A binder for RuvC, the bacterial crossover junction endodeoxyribonuclease, faced a site of mixed chemistry, with nonpolar side chains lying among polar and charged ones across helices and loops. Covering such a surface means burying its greasy parts while leaving its polar groups either a partner or access to water. The structures and binding effects described here were all model predictions, and experiments might show something different.

The target sequence was: MRILGIDPGLATIGIGIVARDGAGKQRAEDWLTITTPAGLPLPERLQEIQRDLDEFLHANPVDLAVVERLFFAVNEQSALDVAQARGVLVCALARRGIPVIEPTPLQMKLAITGDGKADKRQVQTMIVRLLGLQEIPRPDDAADALALALYGALIHGSPLIAAAQPPAAPPRPTRARRTTRAARASR

The starting binder, a minibinder of 65 residues, was: MSELEKILEQAERKYEENRDVLEEIGADSDEEITLEEFIINYLMYVNGGYKSFEEMLDAIREALR

A model of the two together, with the target as the first chain:
Amino acid sequence: MRILGIDPGLATIGIGIVARDGAGKQRAEDWLTITTPAGLPLPERLQEIQRDLDEFLHANPVDLAVVERLFFAVNEQSALDVAQARGVLVCALARRGIPVIEPTPLQMKLAITGDGKADKRQVQTMIVRLLGLQEIPRPDDAADALALALYGALIHGSPLIAAAQPPAAPPRPTRARRTTRAARASR
Amino acid sequence: MSELEKILEQAERKYEENRDVLEEIGADSDEEITLEEFIINYLMYVNGGYKSFEEMLDAIREALR
């Protein structure tokens, strides 16, 4: 089973693949980044992201994708940029029929370190330990993507770790149906 | 050595000290409890996710049932 982790961004997107074997052992198979130049207009940057992800997925079939759930920060422009890039990434996954899970930072940290308040260094230490790496992967965006992939491998592949997780937050209440898109979703 | 690294060493010792119990728990499900799975549960125990080491072992039993 091969799990893809994606750390969304406009300038830099982290990519990581974890393989889980039949004996329940997980290993890092690959990690990299997709980058776009700040000088390109937004539509061209998004097109580059789509192209590069499509090429990667064509060469690297995966069974599950893990994309961190967005939480808005004080920098709303940065959050919008990430949300737009994330939309492109999720769409590419959906076109290929790849299921997507969306952990919160708390869920990811708890599953990997046993501590929902873990800092970045602690998460990186556990990635090295649980994936059998010799050193912390670089760059940080790729390491973050490996953490997300590792989360997917642990939750999907281990009843012991899945049972120890806090319950997911309740779904946000559904508002009144949107126009045409709501009608299509009901099919 | 960081506090996390010290705890990881403790977890490894506890895994080995409890190997027979963990093998007994896993035998009924044909599943081996890996060191990696034990470490994550042990970290939860140290961080207050279980009331005792025995409660952690009981949770492992229930998860494999």
């Amino acid at each position: 089973m091969r799990i893809l982790g994606i750390d969304p961004g406009l300038a830099t997107i982290g990519i990581g693949i974890v393989a889980r074997d039949g004996a329940g052992k997980q290993r890092a198979e690959d990690w990299l980044t997709i980058t776009t130049p700040a000088g390109l207009p937004l539509p061209e940057r998004l097109q580059e992201i789509q192209r590069d992800l499509d090429e990667f997925l064509h060469a690297n079939p995966v069974d599950l994708a893990v994309v961190e759930r967005l939480f808005f920060a004080v920098n709303e422009q940065s959050a919008l940029d990430v949300a737009q890039a994330r939309g492109v990434l999720v769409c590419a996954l959906a076109r290929r029929g790849i299921p997507v899970i969306e952990p919160t930072p708390l869920q990811m940290k708890l599953a990997i370190t046993g501590d929902g308040k873990a800092d970045k260094r602690q998460v990186q230490t556990m990635i090295v330990r649980l994936l059998g790496l010799q050193e912390i992967p670089r760059p940080d965006d790729a390491a973050d993507a490996l953490a997300l992939a590792l989360y997917g491998a642990l939750i999907h592949g281990s009843p012991l770790i899945a049972a120890a997780q806090p319950p997911a937050a309740p779904p946000r209440p559904t508002r009144a149906r949107r126009t045409t898109r709501a009608a299509r979703a009901s099919r | 050595m960081s506090e996390l690294e010290k705890i990881l060493e403790q977890a490894e010792r506890k895994y080995e000290e409890n190997r027979d119990v963990l093998e007994e728990i896993g035998a009924d499900s044909d599943e081996e409890i890996t060191l990696e799975e034990f470490i994550i549960n042990y970290l939860m125990y140290v961080n207050g996710g279980y009331k005792s080491f025995e409660e952690m072992l009981d949770a492992i039993r229930e998860a494999l049932r």

Each design was made from the best sequence found up to that point, called the parent sequence, and all substitutions were in the binder. The starting binder could not be placed on the target with any confidence.

With L43→K, predicted affinity for the target decreased. The substitution put a flexible, positively charged side chain in place of a nonpolar one in the binder's second helix. Neither version had a dependable position on the target, so no contact could account for the loss, and leucine stayed.

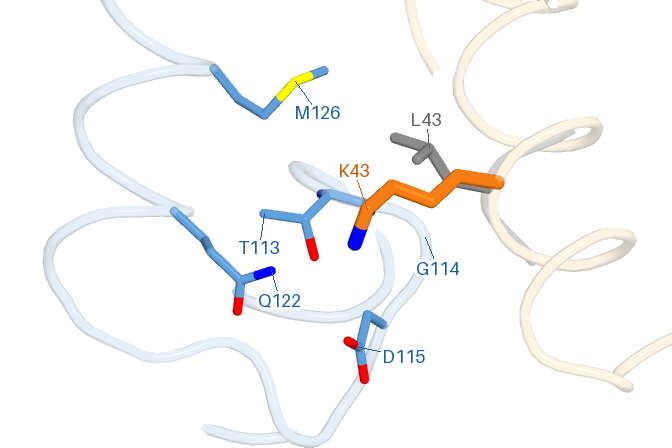
L43→K is shown near target T113, G114, D115, Q122 and M126, with the old side chain in gray, the new one in orange and the target's residues in blue. Dashes in these pictures mark polar contacts in a single prediction; some don't hold up in repeat predictions, and the text doesn't count them.

The binder with L4→G was predicted to underperform the parent sequence. Glycine removed a nonpolar side chain from the first helix and generally makes helices less stable. Either effect could have mattered, but the binder's placement was uncertain both before and after.

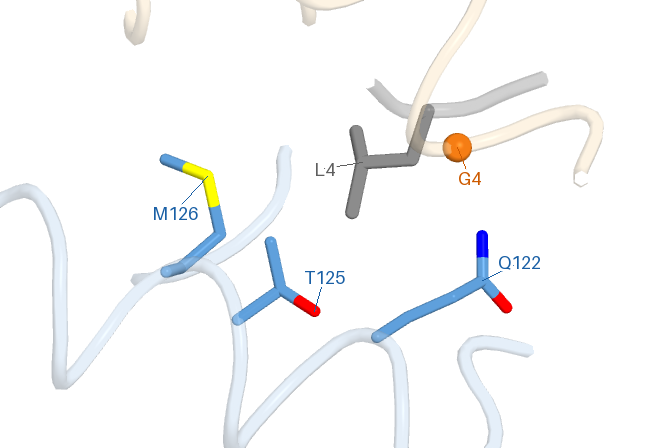
L4→G is shown with target Q122, T125 and M126.

E36→M + A63→M was computed to be detrimental to binding, relative to the parent sequence. One methionine replaced an acid in the second helix, and the other added bulk to the third. No reliable interface emerged, and the effects of the two could not be separated.

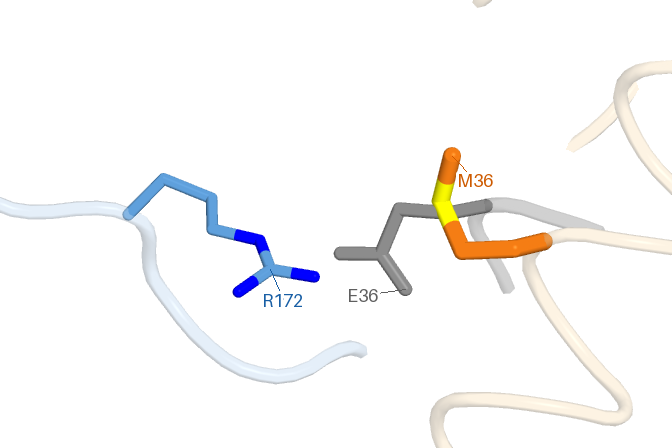
E36→M is shown beside target R172, with the old binder laid onto the new pose.

In the modelled complex, the E12→I variant bound less favorably than the parent sequence. A charged, helix-friendly residue in the first helix had become a nonpolar, β-branched one. With the binding geometry still unresolved, the contacts offered no explanation.

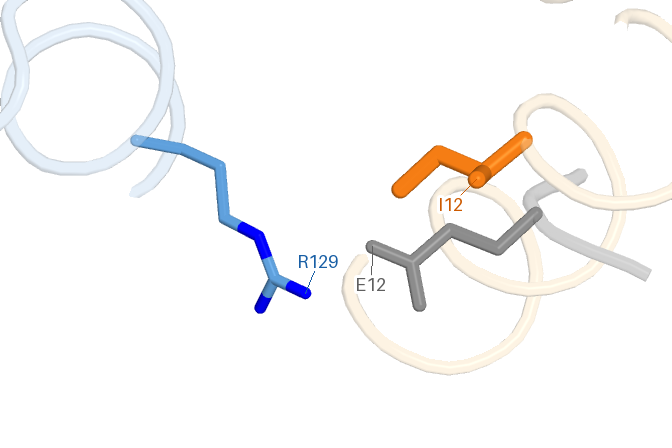
E12→I is shown with target R129.

Had E36→Q + M44→E been adopted, the target would have been held more weakly, according to the prediction. The pair removed a negative charge from one place in the second helix and introduced one about two turns along, at the expense of a methionine. The binder again found no well-defined seat, and neither substitution could be blamed alone.

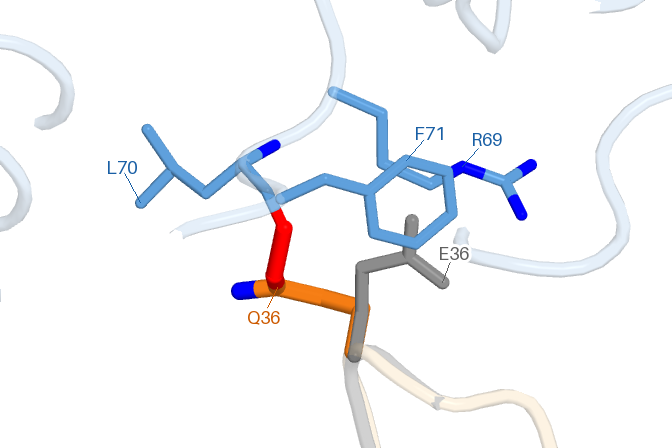
E36→Q is shown with target R69, L70 and F71, with the old binder laid onto the new pose.

After L8→Q + I40→M, affinity was expected to fall. The first helix traded a leucine for a polar amide, while the second traded a rigid, branched side chain for a flexible one. The modelled complex was too uncertain to show which change mattered.

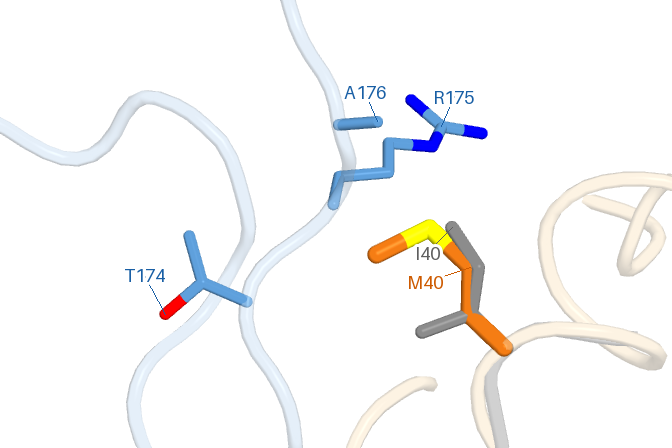
I40→M is shown with target T174, R175 and A176, with the old binder superimposed on the new pose.

The binder with R65→Q roughly matched the parent sequence in predicted binding. Removing the positive side-chain charge from its C-terminal residue left its position on the target as doubtful as before, and the substitution was not kept.

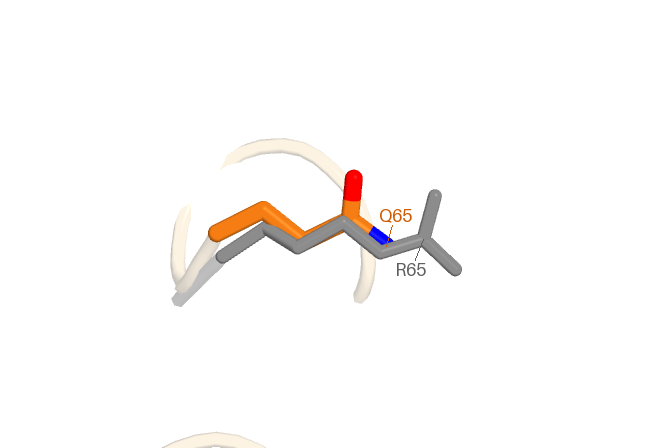
R65→Q is shown with no target residue close enough to be drawn.

Relative to the parent sequence, E12→Y + I33→V was predicted to harm binding. An aromatic ring replaced the acid in the first helix, and a loop residue became one carbon smaller. There were no trustworthy contacts to interpret, and the starting binder remained the parent sequence.

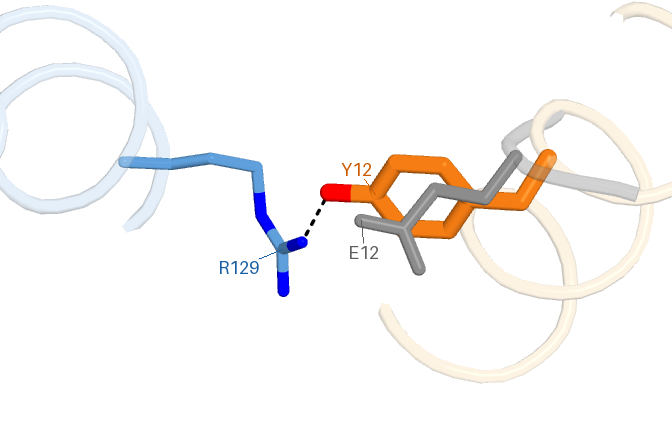
E12→Y is shown with target R129.

In the computed complex, the E36→D variant bound far more favorably than the parent sequence. The binder now took up a defined position, in which D36, in its second helix, formed a hydrogen bond to target Q26 and rested against target L130. Aspartate carries the same charge as glutamate on a side chain one methylene shorter, so the gain probably came from geometry. A carboxylate held closer to the helix, with less freedom to move, may have let the two surfaces fit together, although there was no reliable earlier interface for comparison. This design became the parent sequence.

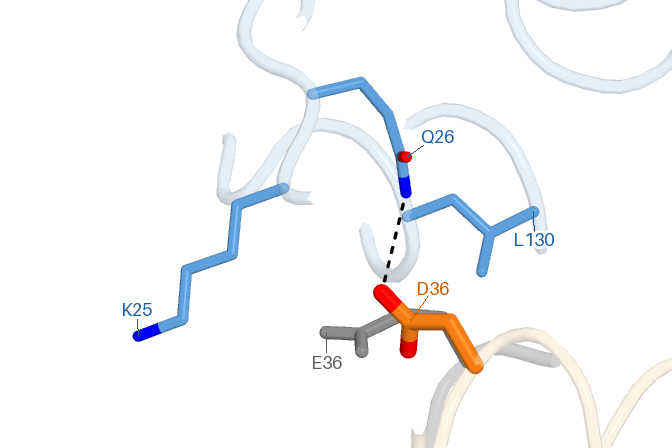
E36→D is shown with target K25, Q26 and L130.

Had E37→Y + I39→Y been adopted, the predicted hold on the target would have been far weaker. In the parent sequence, binder E37 made a hydrogen bond to target S158 and lay against target S158, L160 and I161, whereas binder I39 only grazed target M126 and R129. With two tyrosines in the second helix, the binder no longer had a dependable placement. Loss of the glutamate's hydrogen bond and crowding by the rings were both plausible causes, but neither substitution was tested alone. The pair was discarded.

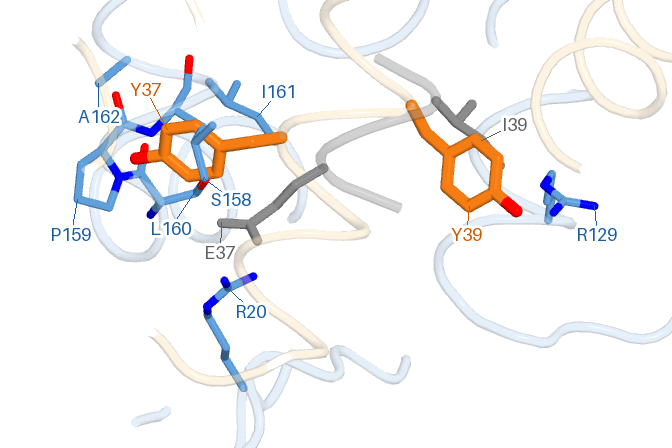
E37→Y + I39→Y is shown with target R20, R129 and S158 through A162, with the variant laid onto the earlier design's pose.

With L4→R + L64→V, predicted affinity dropped sharply. Binder L4, in the first helix, had nestled against target Q122, T125 and M126, and binder L64, in the third, had met target L160. The variant could not be positioned reliably. Placing a charge in one packing contact while shortening the side chain at another may have loosened both ends of the binder chain from the target. Both leucines stayed.

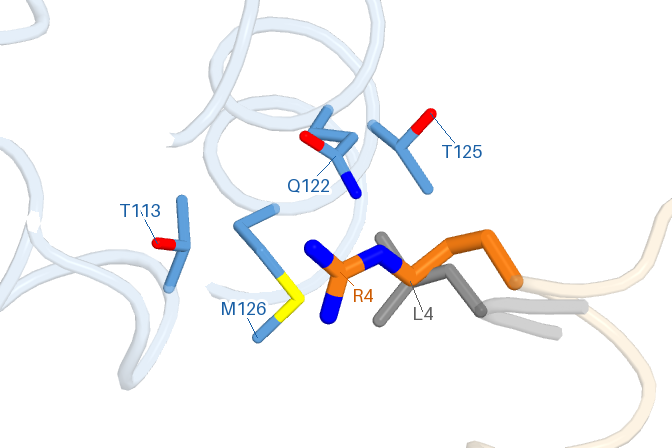
L4→R is shown with target T113, Q122, T125 and M126.

The binder with I39→S + I60→M was predicted to outbind the parent sequence. In the second helix, serine gave up the isoleucine's marginal contact with target M126 and R129 and made no persistent contact of its own. In the third, methionine lay against target L160, as isoleucine had. Elsewhere, binder I40 shifted from target I112 to L130, binder N41 gained a hydrogen bond to the backbone of target L160, and binder E12 lost a salt bridge to target R129. These changes suggested that the binder had settled somewhat differently, but they did not single out a cause. Both substitutions were carried forward.

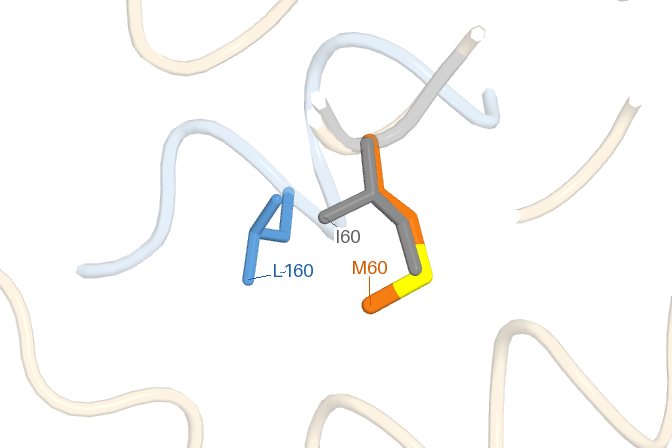
I60→M is shown with target L160.

L4→F + N41→L was computed to benefit binding, relative to the new parent sequence. Phenylalanine kept the leucine's contacts with target Q122, T125 and M126 and also reached target T113. In the second helix, binder L41 exchanged the asparagine's hydrogen bond to the backbone of target L160 for nonpolar contact with target I161. Binder N47 also lost a hydrogen bond, to the backbone of target G114. The added packing apparently outweighed the lost polar interactions, though the share due to each substitution was unknown. Both entered the parent sequence.

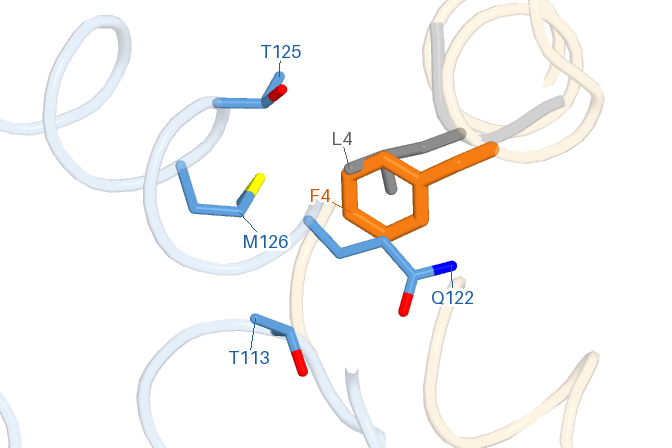
L4→F is shown with target T113, Q122, T125 and M126.

In the modelled complex, the I7→T + M44→A variant bound about as favorably as the parent sequence. Binder position 7, in the first helix, made no lasting contact with the target as either residue. In the second helix, binder M44 had touched target L110, G114 and A164, and alanine reached only G114. The methionine's longer reach therefore seemed to add little, unless the threonine had offset its loss. The parent sequence was left unchanged.

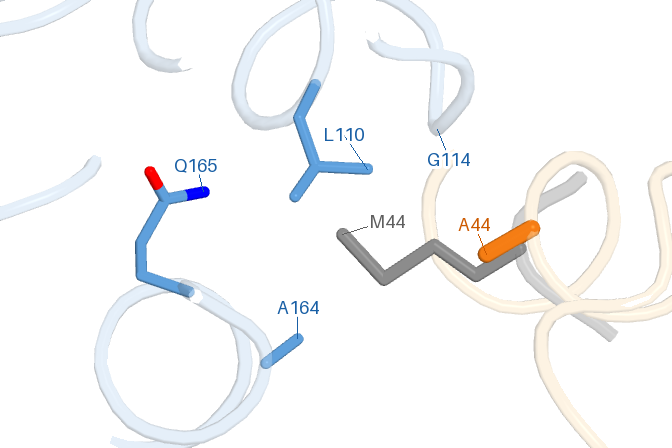
M44→A is shown with target L110, G114, A164 and Q165.

With E31→Y + L43→V in place, the target was expected to be held more tightly. Binder E31, in a loop, had no consistent partner on the target, whereas tyrosine lay against target P159 and L160. Aromatic rings often pack well against proline, which made this a plausible source of the gain. In the second helix, valine kept the leucine's contact with target T113 and exchanged target M126 for G114. Binder I40 regained target I112 and left L154, while binder L41 and N47 lost their contacts with target I161 and D115, respectively. With so much rearranged, the improvement could be assigned only to the pair, and both were carried forward.

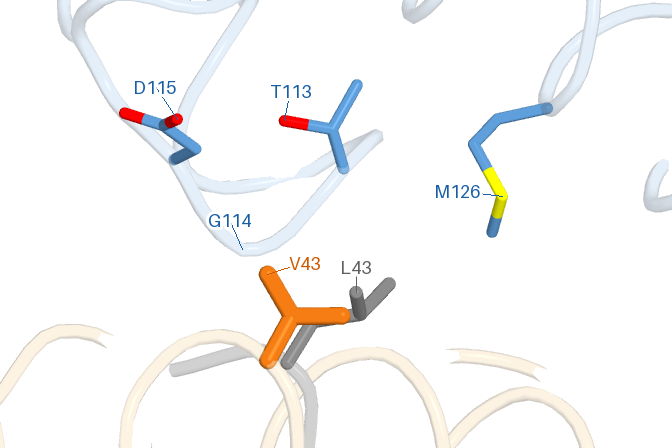
L43→V is shown with target T113, G114, D115 and M126.

After Y31→I + I33→H, predicted affinity decreased. Isoleucine at binder position 31 still touched target P159 but no longer reached L160, and histidine at position 33 only brushed the same target leucine, against which I33 had packed. Binder E37 also left target L160, gaining a salt bridge to target R20 and contact with I161, and binder I40 picked up target M126. These additions apparently failed to make up for the thinner nonpolar cover around target L160. Neither substitution was kept.

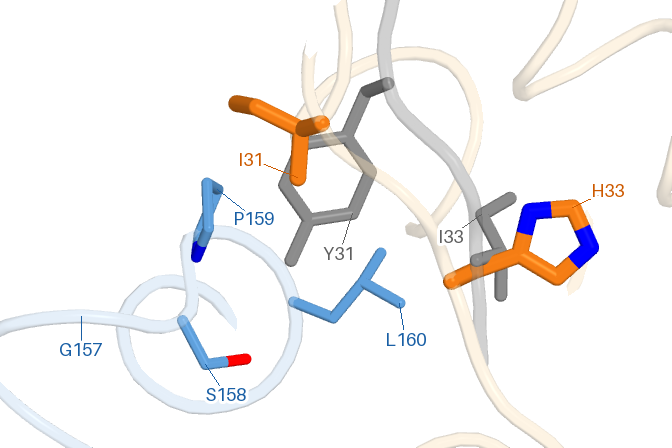
Y31→I + I33→H is shown with target G157, S158, P159 and L160.

The best design overall carried L4→F + E31→Y + E36→D + I39→S + N41→L + L43→V + I60→M. It was predicted to bind far better than the starting binder, and its interface was modelled with confidence.

Its sequence was: MSEFEKILEQAERKYEENRDVLEEIGADSDYEITLDEFSILYVMYVNGGYKSFEEMLDAMREALR

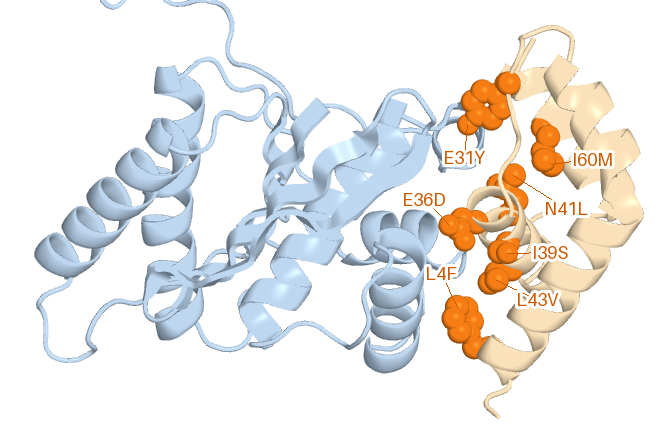
The whole final complex is shown with the target in pale blue, the binder in pale orange and the side chains that differ from the start as orange spheres.

Taken together, the predictions favored a binder that covered two largely nonpolar patches of RuvC and placed a few polar groups precisely. The clearest preference was for aspartate over glutamate at binder position 36, the only improvement traced to a single substitution. In the final complex, D36 formed a salt bridge with target R129 and leaned on target L130, and binder S39 made a hydrogen bond to the same arginine. Binder E37 supplied a hydrogen bond to target S158.

Around target P159 and L160, the predictions favored generous nonpolar cover. An aromatic ring at binder position 31 and leucine at 64 met both residues, while binder I33, M60 and A63 gathered around L160. On the other patch, a large uncharged side chain at binder position 4 spanned target T113, Q122, T125 and M126, with binder L8 also against M126. Nonpolar residues along the second helix completed the interface, with binder I40 on target I112 and I161 and binder V43 on target T113 and G114. Binder M44 also made contact but appeared to tolerate a smaller residue.

The predictions argued against glycine or arginine at binder position 4, lysine at 43, tyrosines at 37 and 39 together, and smaller or more polar side chains in the loop that covered target L160. Several of these warnings rested on paired substitutions or on binders with no settled position, so they were less secure than the preference for a short acidic side chain at position 36.